# Fitting a minibinder to Immunity protein 51

Let's begin with a tyrosine. It was the only aromatic residue at our site, and it sat on a strand among small side chains, a valine and a methionine, with acidic loops nearby. It belonged to our target, Immunity protein 51 of a polymorphic toxin system from Actinomycetes, or possibly one domain of that protein. Every structure and every verdict on binding you will hear was computed, and none was measured.

Here is the target: MAERMTLGEVEGSHSLSFDCGDLPVDDVIVAAGHEPNGYFWEGVAHLVAPDLVPQLELDSEGGMFCAYGPRGVLEGLRRLLKPYLEDGPRIARLIATAESSGFEFPD

And here is the starting minibinder, 86 residues long: DEFDEFAERRVDSALEFLSEIVKEEDVAEMRRLLLELVRRNPEKAQEVMQRLFFLRHLYRKNGGDYEAFKARFDELFALAERLANQ

The binder laid helix 3 across the target's Val10, Met64 and Tyr68 and against the loop carrying Glu57, Asp59 and Glu61. Helix 1 reached the target's Asp19 and Asp22, and helix 4 its Glu11. A script chose the mutations, all in the binder, and each variant was compared with the best so far, which I'll call the working design.

## p.His57Tyr

The predicted interface for p.His57Tyr was far worse than that of the starting design. The binder's His57, on helix 3, had hydrogen-bonded to the target's Glu57 and Asp59 and rested against its Tyr68. With tyrosine, no reliable binding arrangement emerged, so I have no new contacts to explain the loss.

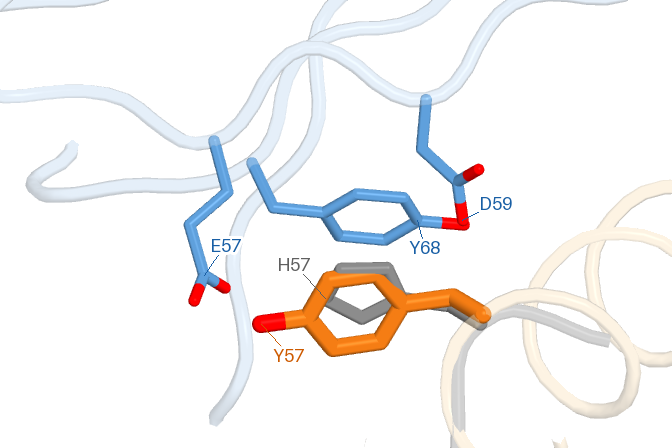
p.His57Tyr laid onto the earlier pose, with the old side chain gray, the new one orange, and the target's Glu57, Asp59 and Tyr68 blue. Here and below, any dashes link polar atoms that lie close in one sampled model; the discussion ignores those that don't recur across predictions.

## p.Ser13Asn

With p.Ser13Asn, predicted affinity rose. On helix 1, the serine had only grazed the target's Gly63 and Met64. Asparagine packed against Gly63 and hydrogen-bonded to its backbone and to the target's Asp19, so the longer reach of the amide probably helped. The binder's Arg9 also gained a salt bridge to the target's Asp22. This became the working design.

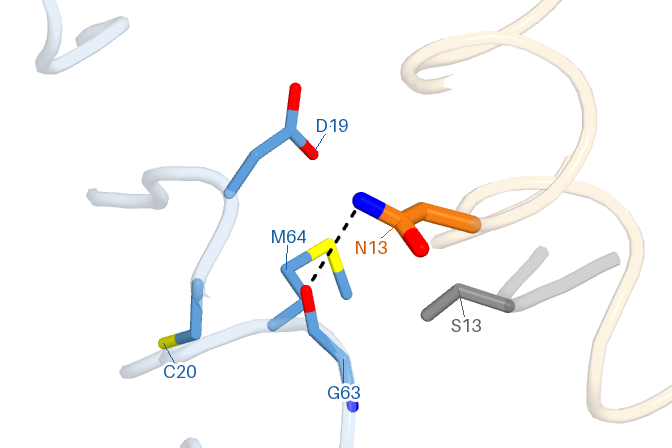
p.Ser13Asn beside the target's Asp19, Cys20, Gly63 and Met64.

## p.Phe54Tyr

After p.Phe54Tyr, modelled binding moved upward. Both rings, projecting from helix 3, lay against the target's Val10, Glu11 and Ser13, and the binder's backbone bonded to the target's Tyr68 either way. A hydroxyl could suit that partly polar patch, but the contacts did not explain the gain, and the binder's Arg9 actually lost its salt bridge. The tyrosine was carried forward.

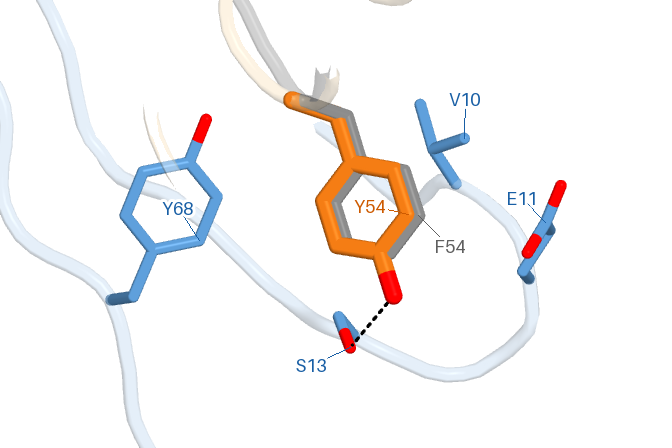
p.Phe54Tyr with the target's Val10, Glu11, Ser13 and Tyr68.

## p.Phe17Gly + p.Gln50Val + p.His57Phe

Together, p.Phe17Gly + p.Gln50Val + p.His57Phe greatly decreased predicted affinity. The binder's Phe17 had only brushed the target's Glu61, but its Gln50 had bonded to the target's Ser15, and its His57 to two acids. Valine and phenylalanine cannot make those bonds, and glycine tends to loosen a helix. No dependable pose emerged, and I can't single out a cause.

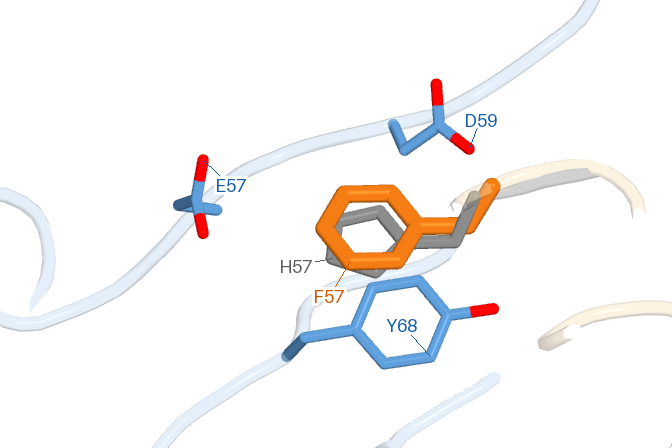
p.His57Phe near the target's Glu57, Asp59 and Tyr68.

## p.Arg10Asp + p.Gln50Ile + p.Tyr54Val

For p.Arg10Asp + p.Gln50Ile + p.Tyr54Val, the computed interface was far poorer than the working design's. The binder changed pose, setting Ile50 and Val54 against another target surface around Leu94, Ala98 and Phe103. On helix 1, an acid had replaced the arginine that paired with the target's Asp19. That charge reversal, a lost hydrogen bond and a missing ring could each have weakened the original arrangement.

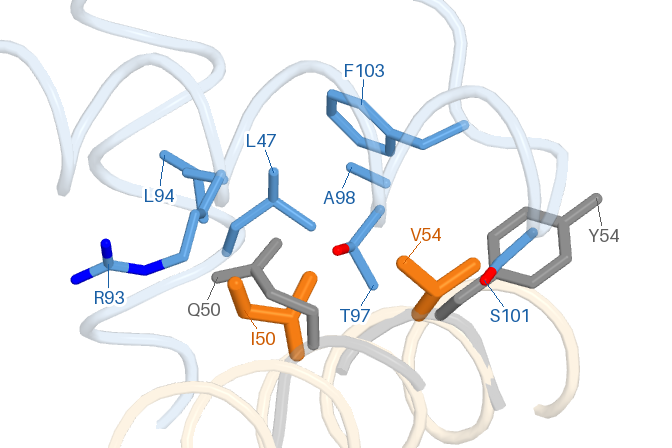
p.Gln50Ile + p.Tyr54Val near the target's Leu94, Thr97, Ala98, Ser101 and Phe103, with the old binder laid onto the new pose.

## p.Phe53Arg

With p.Phe53Arg, expected affinity held roughly steady. Like phenylalanine, arginine packed from helix 3 against the target's Met64, and the backbone bond to the target's Tyr68 survived. Its long carbon stem presumably stood in for the ring. Elsewhere, helix 1 gained contacts while helix 3 lost some, and the working design kept phenylalanine.

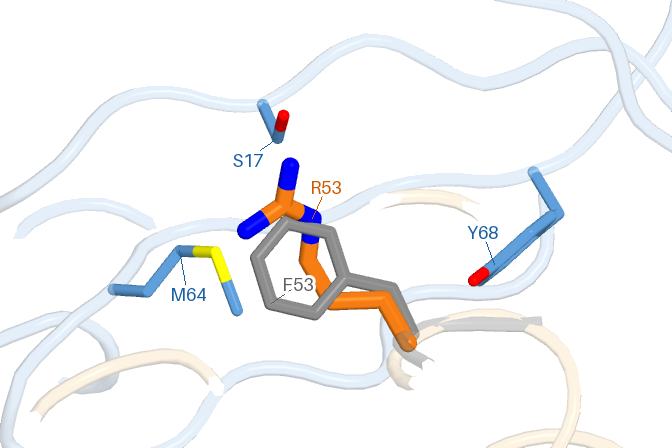
p.Phe53Arg with the target's Ser17, Met64 and Tyr68.

## p.Asn13Phe

Following p.Asn13Phe, predicted binding moved sharply downward. The ring still touched the target's Gly63 but could not hydrogen-bond to its backbone, and the binder's Gln50 lost its bond to the target's Ser15. Having now seen serine, asparagine and phenylalanine here, I'd infer that this position needed both reach and polarity.

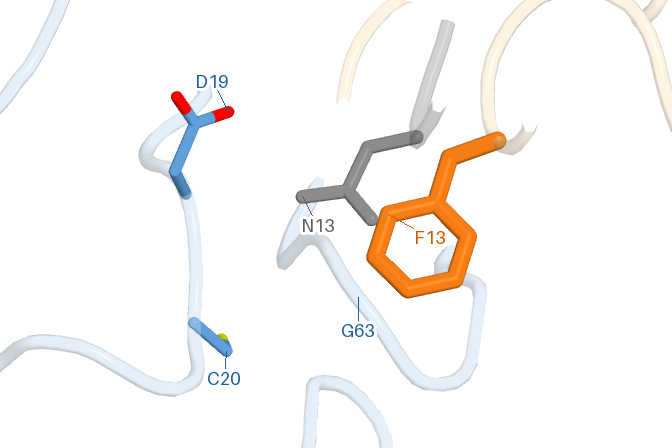
p.Asn13Phe beside the target's Asp19, Cys20 and Gly63.

## p.Arg56Phe

The p.Arg56Phe mutation cut the binder's modelled affinity substantially. From helix 3, arginine had formed salt bridges with the target's Asp59 and Glu61 and bonded to the Asp59 backbone. Phenylalanine merely leaned on Glu61. Carboxylates gain little from a hydrophobic neighbor, so losing the positive charge was the likely problem.

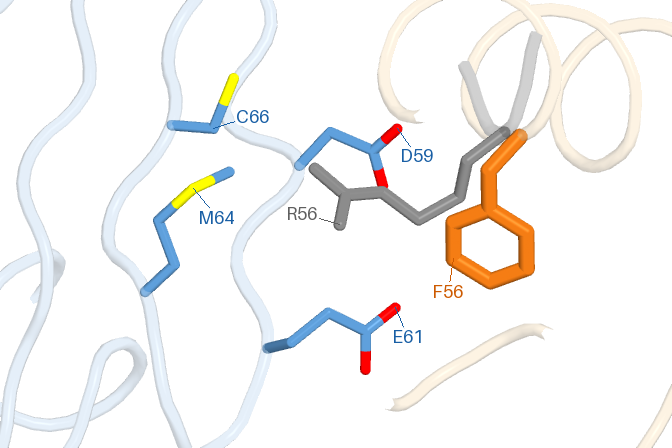
p.Arg56Phe with the target's Asp59, Glu61, Met64 and Cys66.

## p.Arg10Lys + p.His57Tyr

The predicted interface for p.Arg10Lys + p.His57Tyr was better than that of the working design, and both were carried forward. Lysine preserved the salt bridge to the target's Asp19. Tyrosine packed against the target's Glu57, Asp59 and Tyr68, as histidine had, but bonded only to Glu57.

You'll remember that this tyrosine fared badly in the starting design. It now had Lys10, Asn13 and Tyr54 for company in the binder, so its effect apparently depended on context. The contacts did not account for the gain.

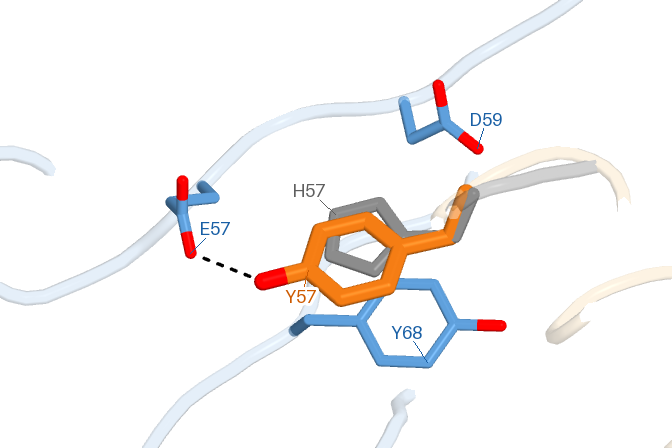
p.His57Tyr among the target's Glu57, Asp59 and Tyr68.

## p.Lys10Arg + p.Met49Lys + p.Phe53Leu

Through p.Lys10Arg + p.Met49Lys + p.Phe53Leu, computed affinity rose. The binder's Met49, on helix 3, had made no lasting contact, whereas lysine paired with the target's Asp19 and packed against its Met64. The restored arginine paired with the target's Asp22, though it came near the target's positively charged Arg4. Leucine kept the contact with Met64, and the binder's Asn13 added a bond to the target's Cys20 backbone.

Giving each aspartate a positive partner plausibly helped, but no mutation was isolated. All three entered the working design.

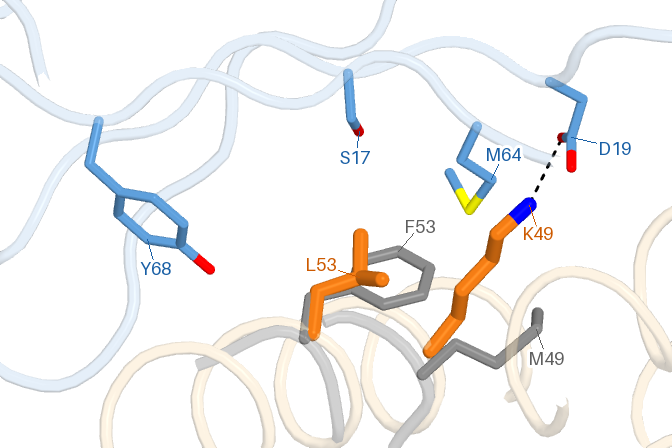
p.Met49Lys + p.Phe53Leu with the target's Ser17, Asp19, Met64 and Tyr68.

## p.Tyr57Val

After p.Tyr57Val, modelled binding dropped steeply. Valine touched the target's Tyr68 but gave up the hydrogen bond to its Glu57 and the packing against that residue and Asp59. The binder's Tyr54 also lost its hold on the target's Tyr68. A short, nonpolar side chain seemed unable to span the gap between strand and acidic loop.

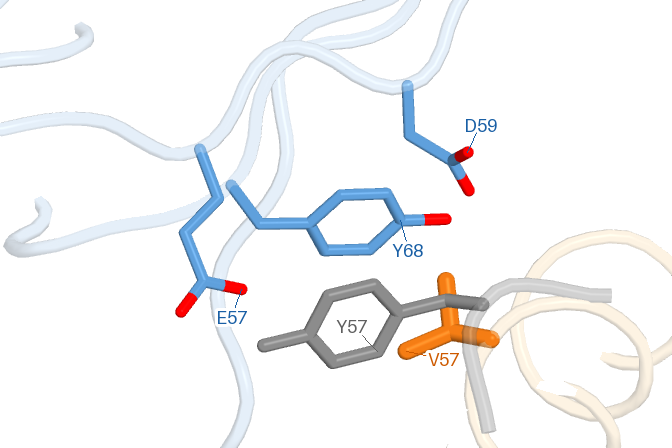
p.Tyr57Val near the target's Glu57, Asp59 and Tyr68.

## p.Glu16Gly + p.Leu53Ala

Combining p.Glu16Gly + p.Leu53Ala greatly reduced predicted affinity. Glycine removed an acid that had sat close to the target's Glu61, which might sound helpful, but it may also have destabilized helix 1. Alanine no longer packed against the target's Met64, and the binder's Asn13 lost its bonds to the target's Asp19 and Cys20. Either mutation could have contributed.

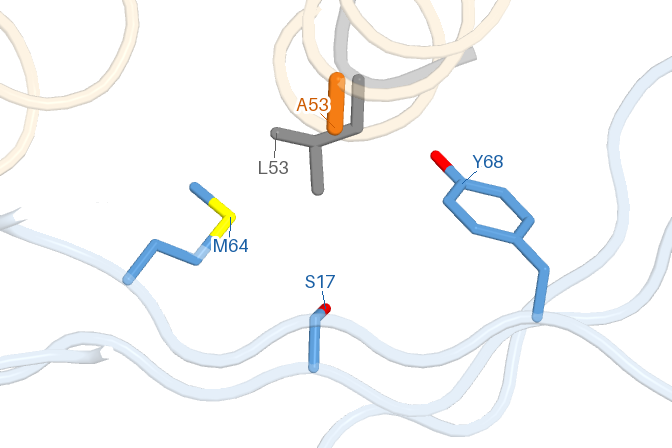
p.Leu53Ala with the target's Ser17, Met64 and Tyr68.

## p.Leu53Phe + p.Arg56Asn

With p.Leu53Phe + p.Arg56Asn, the computed interface was far worse than the working design's. Phenylalanine packed against the target's Ser17 and Met64. Asparagine hydrogen-bonded to the target's Glu61 but lacked both of arginine's salt bridges, and the binder's Asn13 again lost bonds. Since earlier designs had accommodated this phenylalanine, I suspect the lost charge, although the pair cannot prove it.

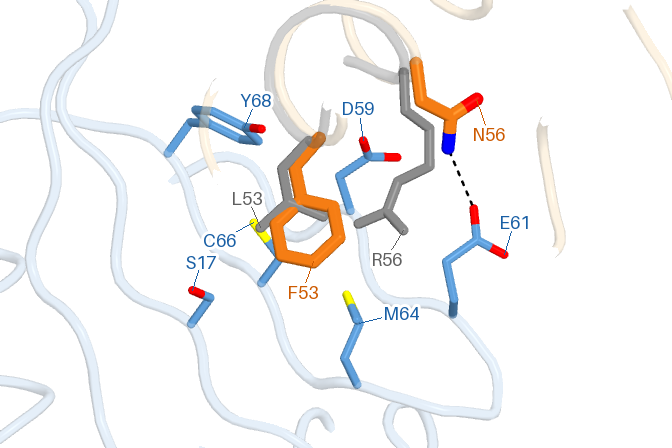
p.Leu53Phe + p.Arg56Asn with the target's Ser17, Asp59, Glu61, Met64 and Tyr68.

## p.Gln50His + p.Arg60Leu

Under p.Gln50His + p.Arg60Leu, expected affinity fell a long way. Histidine traded glutamine's bond to the target's Ser15 for packing against its Thr6 and Gly8. Farther along helix 3, arginine had paired with the target's Asp59 and Glu61, whereas leucine scarcely reached Asp59. Once more the acidic loop had lost a positive partner, though both mutations may have mattered.

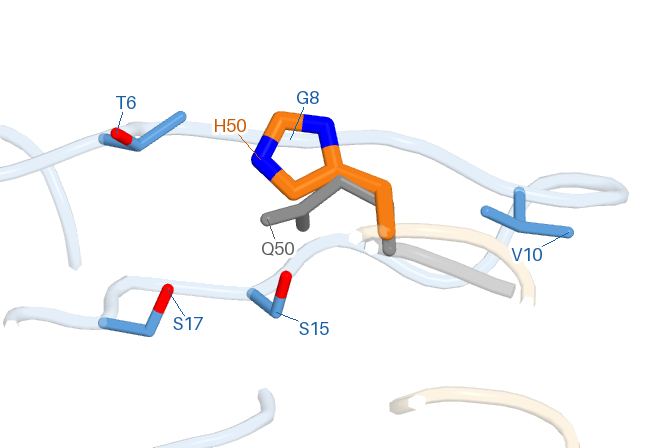
p.Gln50His with the target's Thr6, Gly8, Val10, Ser15 and Ser17.

## p.Leu53Gly

After p.Leu53Gly, predicted binding moved downward. The backbone bond to the target's Tyr68 persisted, but the target's Met64 lost its packing with this position and with the binder's Asn13 and Lys49. Phenylalanine, arginine and leucine had all covered that methionine, which suggests that size mattered here more than exact chemistry. This loss was milder than with p.Glu16Gly + p.Leu53Ala, hinting that the helix 1 glycine had carried its own cost.

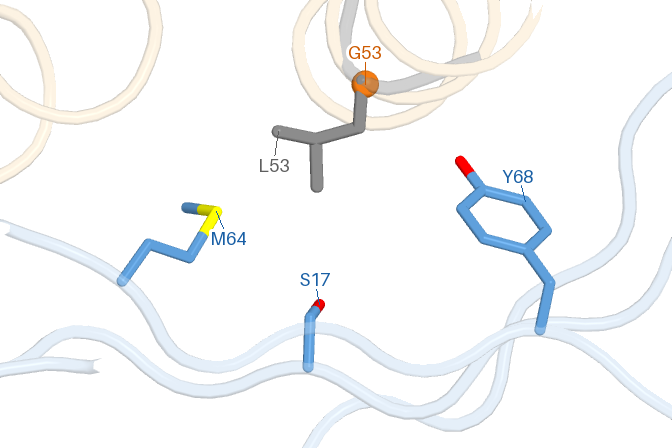
p.Leu53Gly near the target's Ser17, Met64 and Tyr68.

## p.Phe6Tyr + p.Tyr54Asn + p.Arg72Lys

Jointly, p.Phe6Tyr + p.Tyr54Asn + p.Arg72Lys lowered modelled affinity sharply. The swaps on helices 1 and 4 preserved packing against the target's Asp22 and a salt bridge to its Glu11. The binder's Tyr54, however, had by now covered the target's Val10, Glu11, Ser13 and Tyr68 and bonded to Ser13. Asparagine kept only Val10, adding a bond to the target's Glu9 backbone. The missing ring was the likeliest cause, though it was not tested alone.

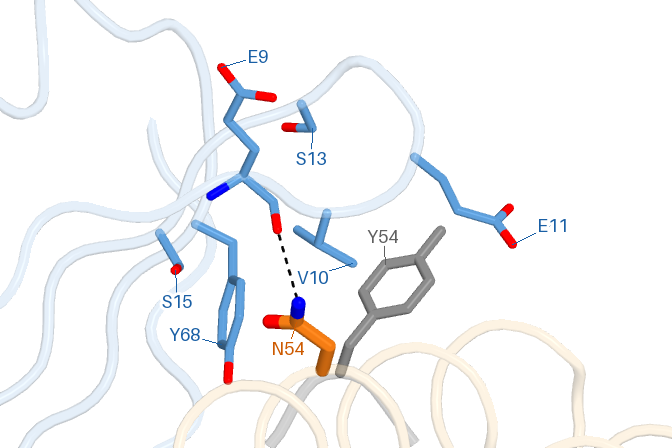
p.Tyr54Asn with the target's Glu9, Val10, Glu11, Ser13 and Tyr68.

## p.Tyr57Arg

For p.Tyr57Arg, the predicted interface was worse than that of the working design. Arginine formed a salt bridge with the target's Glu57, bonded to its Ser13 and touched its Tyr68. Yet packing against the acidic loop disappeared, and the binder's Tyr54 lost contact with the target's Tyr68. Arginine cost less than valine, perhaps because it still engaged Glu57, but charge apparently could not replace the ring's fit.

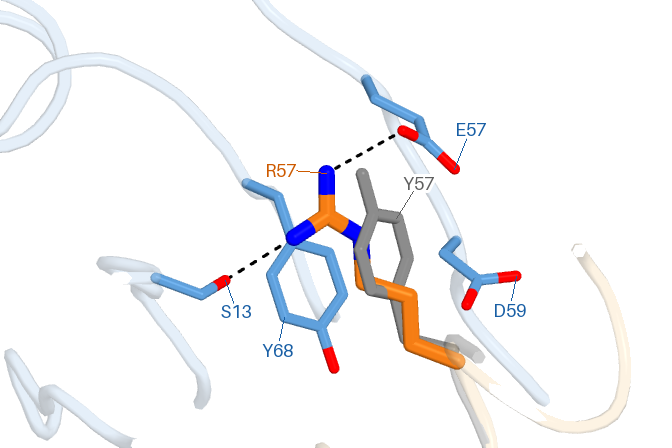
p.Tyr57Arg with the target's Ser13, Glu57, Asp59 and Tyr68.

## p.Arg51Glu

The p.Arg51Glu mutation greatly decreased the binder's expected affinity. Both side chains packed from helix 3 against the target's Val10, so the contacts offered no explanation. Repulsion from this acidic target is a reasonable guess.

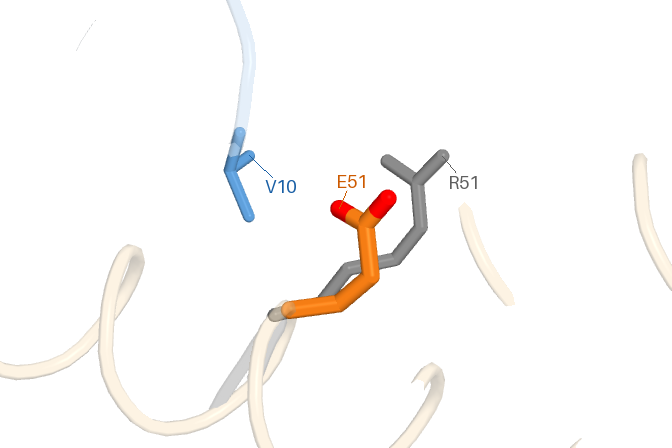
p.Arg51Glu beside the target's Val10.

## What the predictions favored

The best design overall came from p.Lys10Arg + p.Met49Lys + p.Phe53Leu. Its interface was confidently modelled, and its predicted binding was far better than at the start. The net change was p.Ser13Asn + p.Met49Lys + p.Phe53Leu + p.Phe54Tyr + p.His57Tyr.

Here is its sequence: DEFDEFAERRVDNALEFLSEIVKEEDVAEMRRLLLELVRRNPEKAQEVKQRLLYLRYLYRKNGGDYEAFKARFDELFALAERLANQ

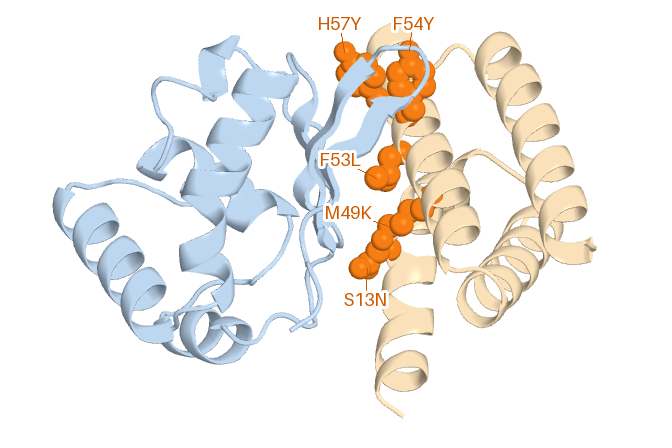
The whole final complex, with the target pale blue, the binder pale orange, and side chains that differ from the start as orange spheres.

So what did this target want? The predictions favored positive side chains facing its acids: the binder's Arg56 and Arg60 at the target's Asp59 and Glu61, and the binder's Lys49 and Arg10 at the target's Asp19 and Asp22. They also favored asparagine at binder position 13, where an amide could reach the target's loop backbone.

On helix 3, they favored a side chain at 53 large enough to cover the target's Met64, and tyrosine at 54 across its Val10 and Ser13. Position 57 suited a polar ring between the target's Tyr68 and Glu57, with tyrosine succeeding only in the later background.

They disfavored shrinking binder positions 53, 54 or 57, placing a hydrophobic ring at 13, removing the charge at 56 or 60, and putting an acid at 10 or 51. The evidence at 10, 54 and 60 came from combined mutations, so I would hold those warnings more loosely.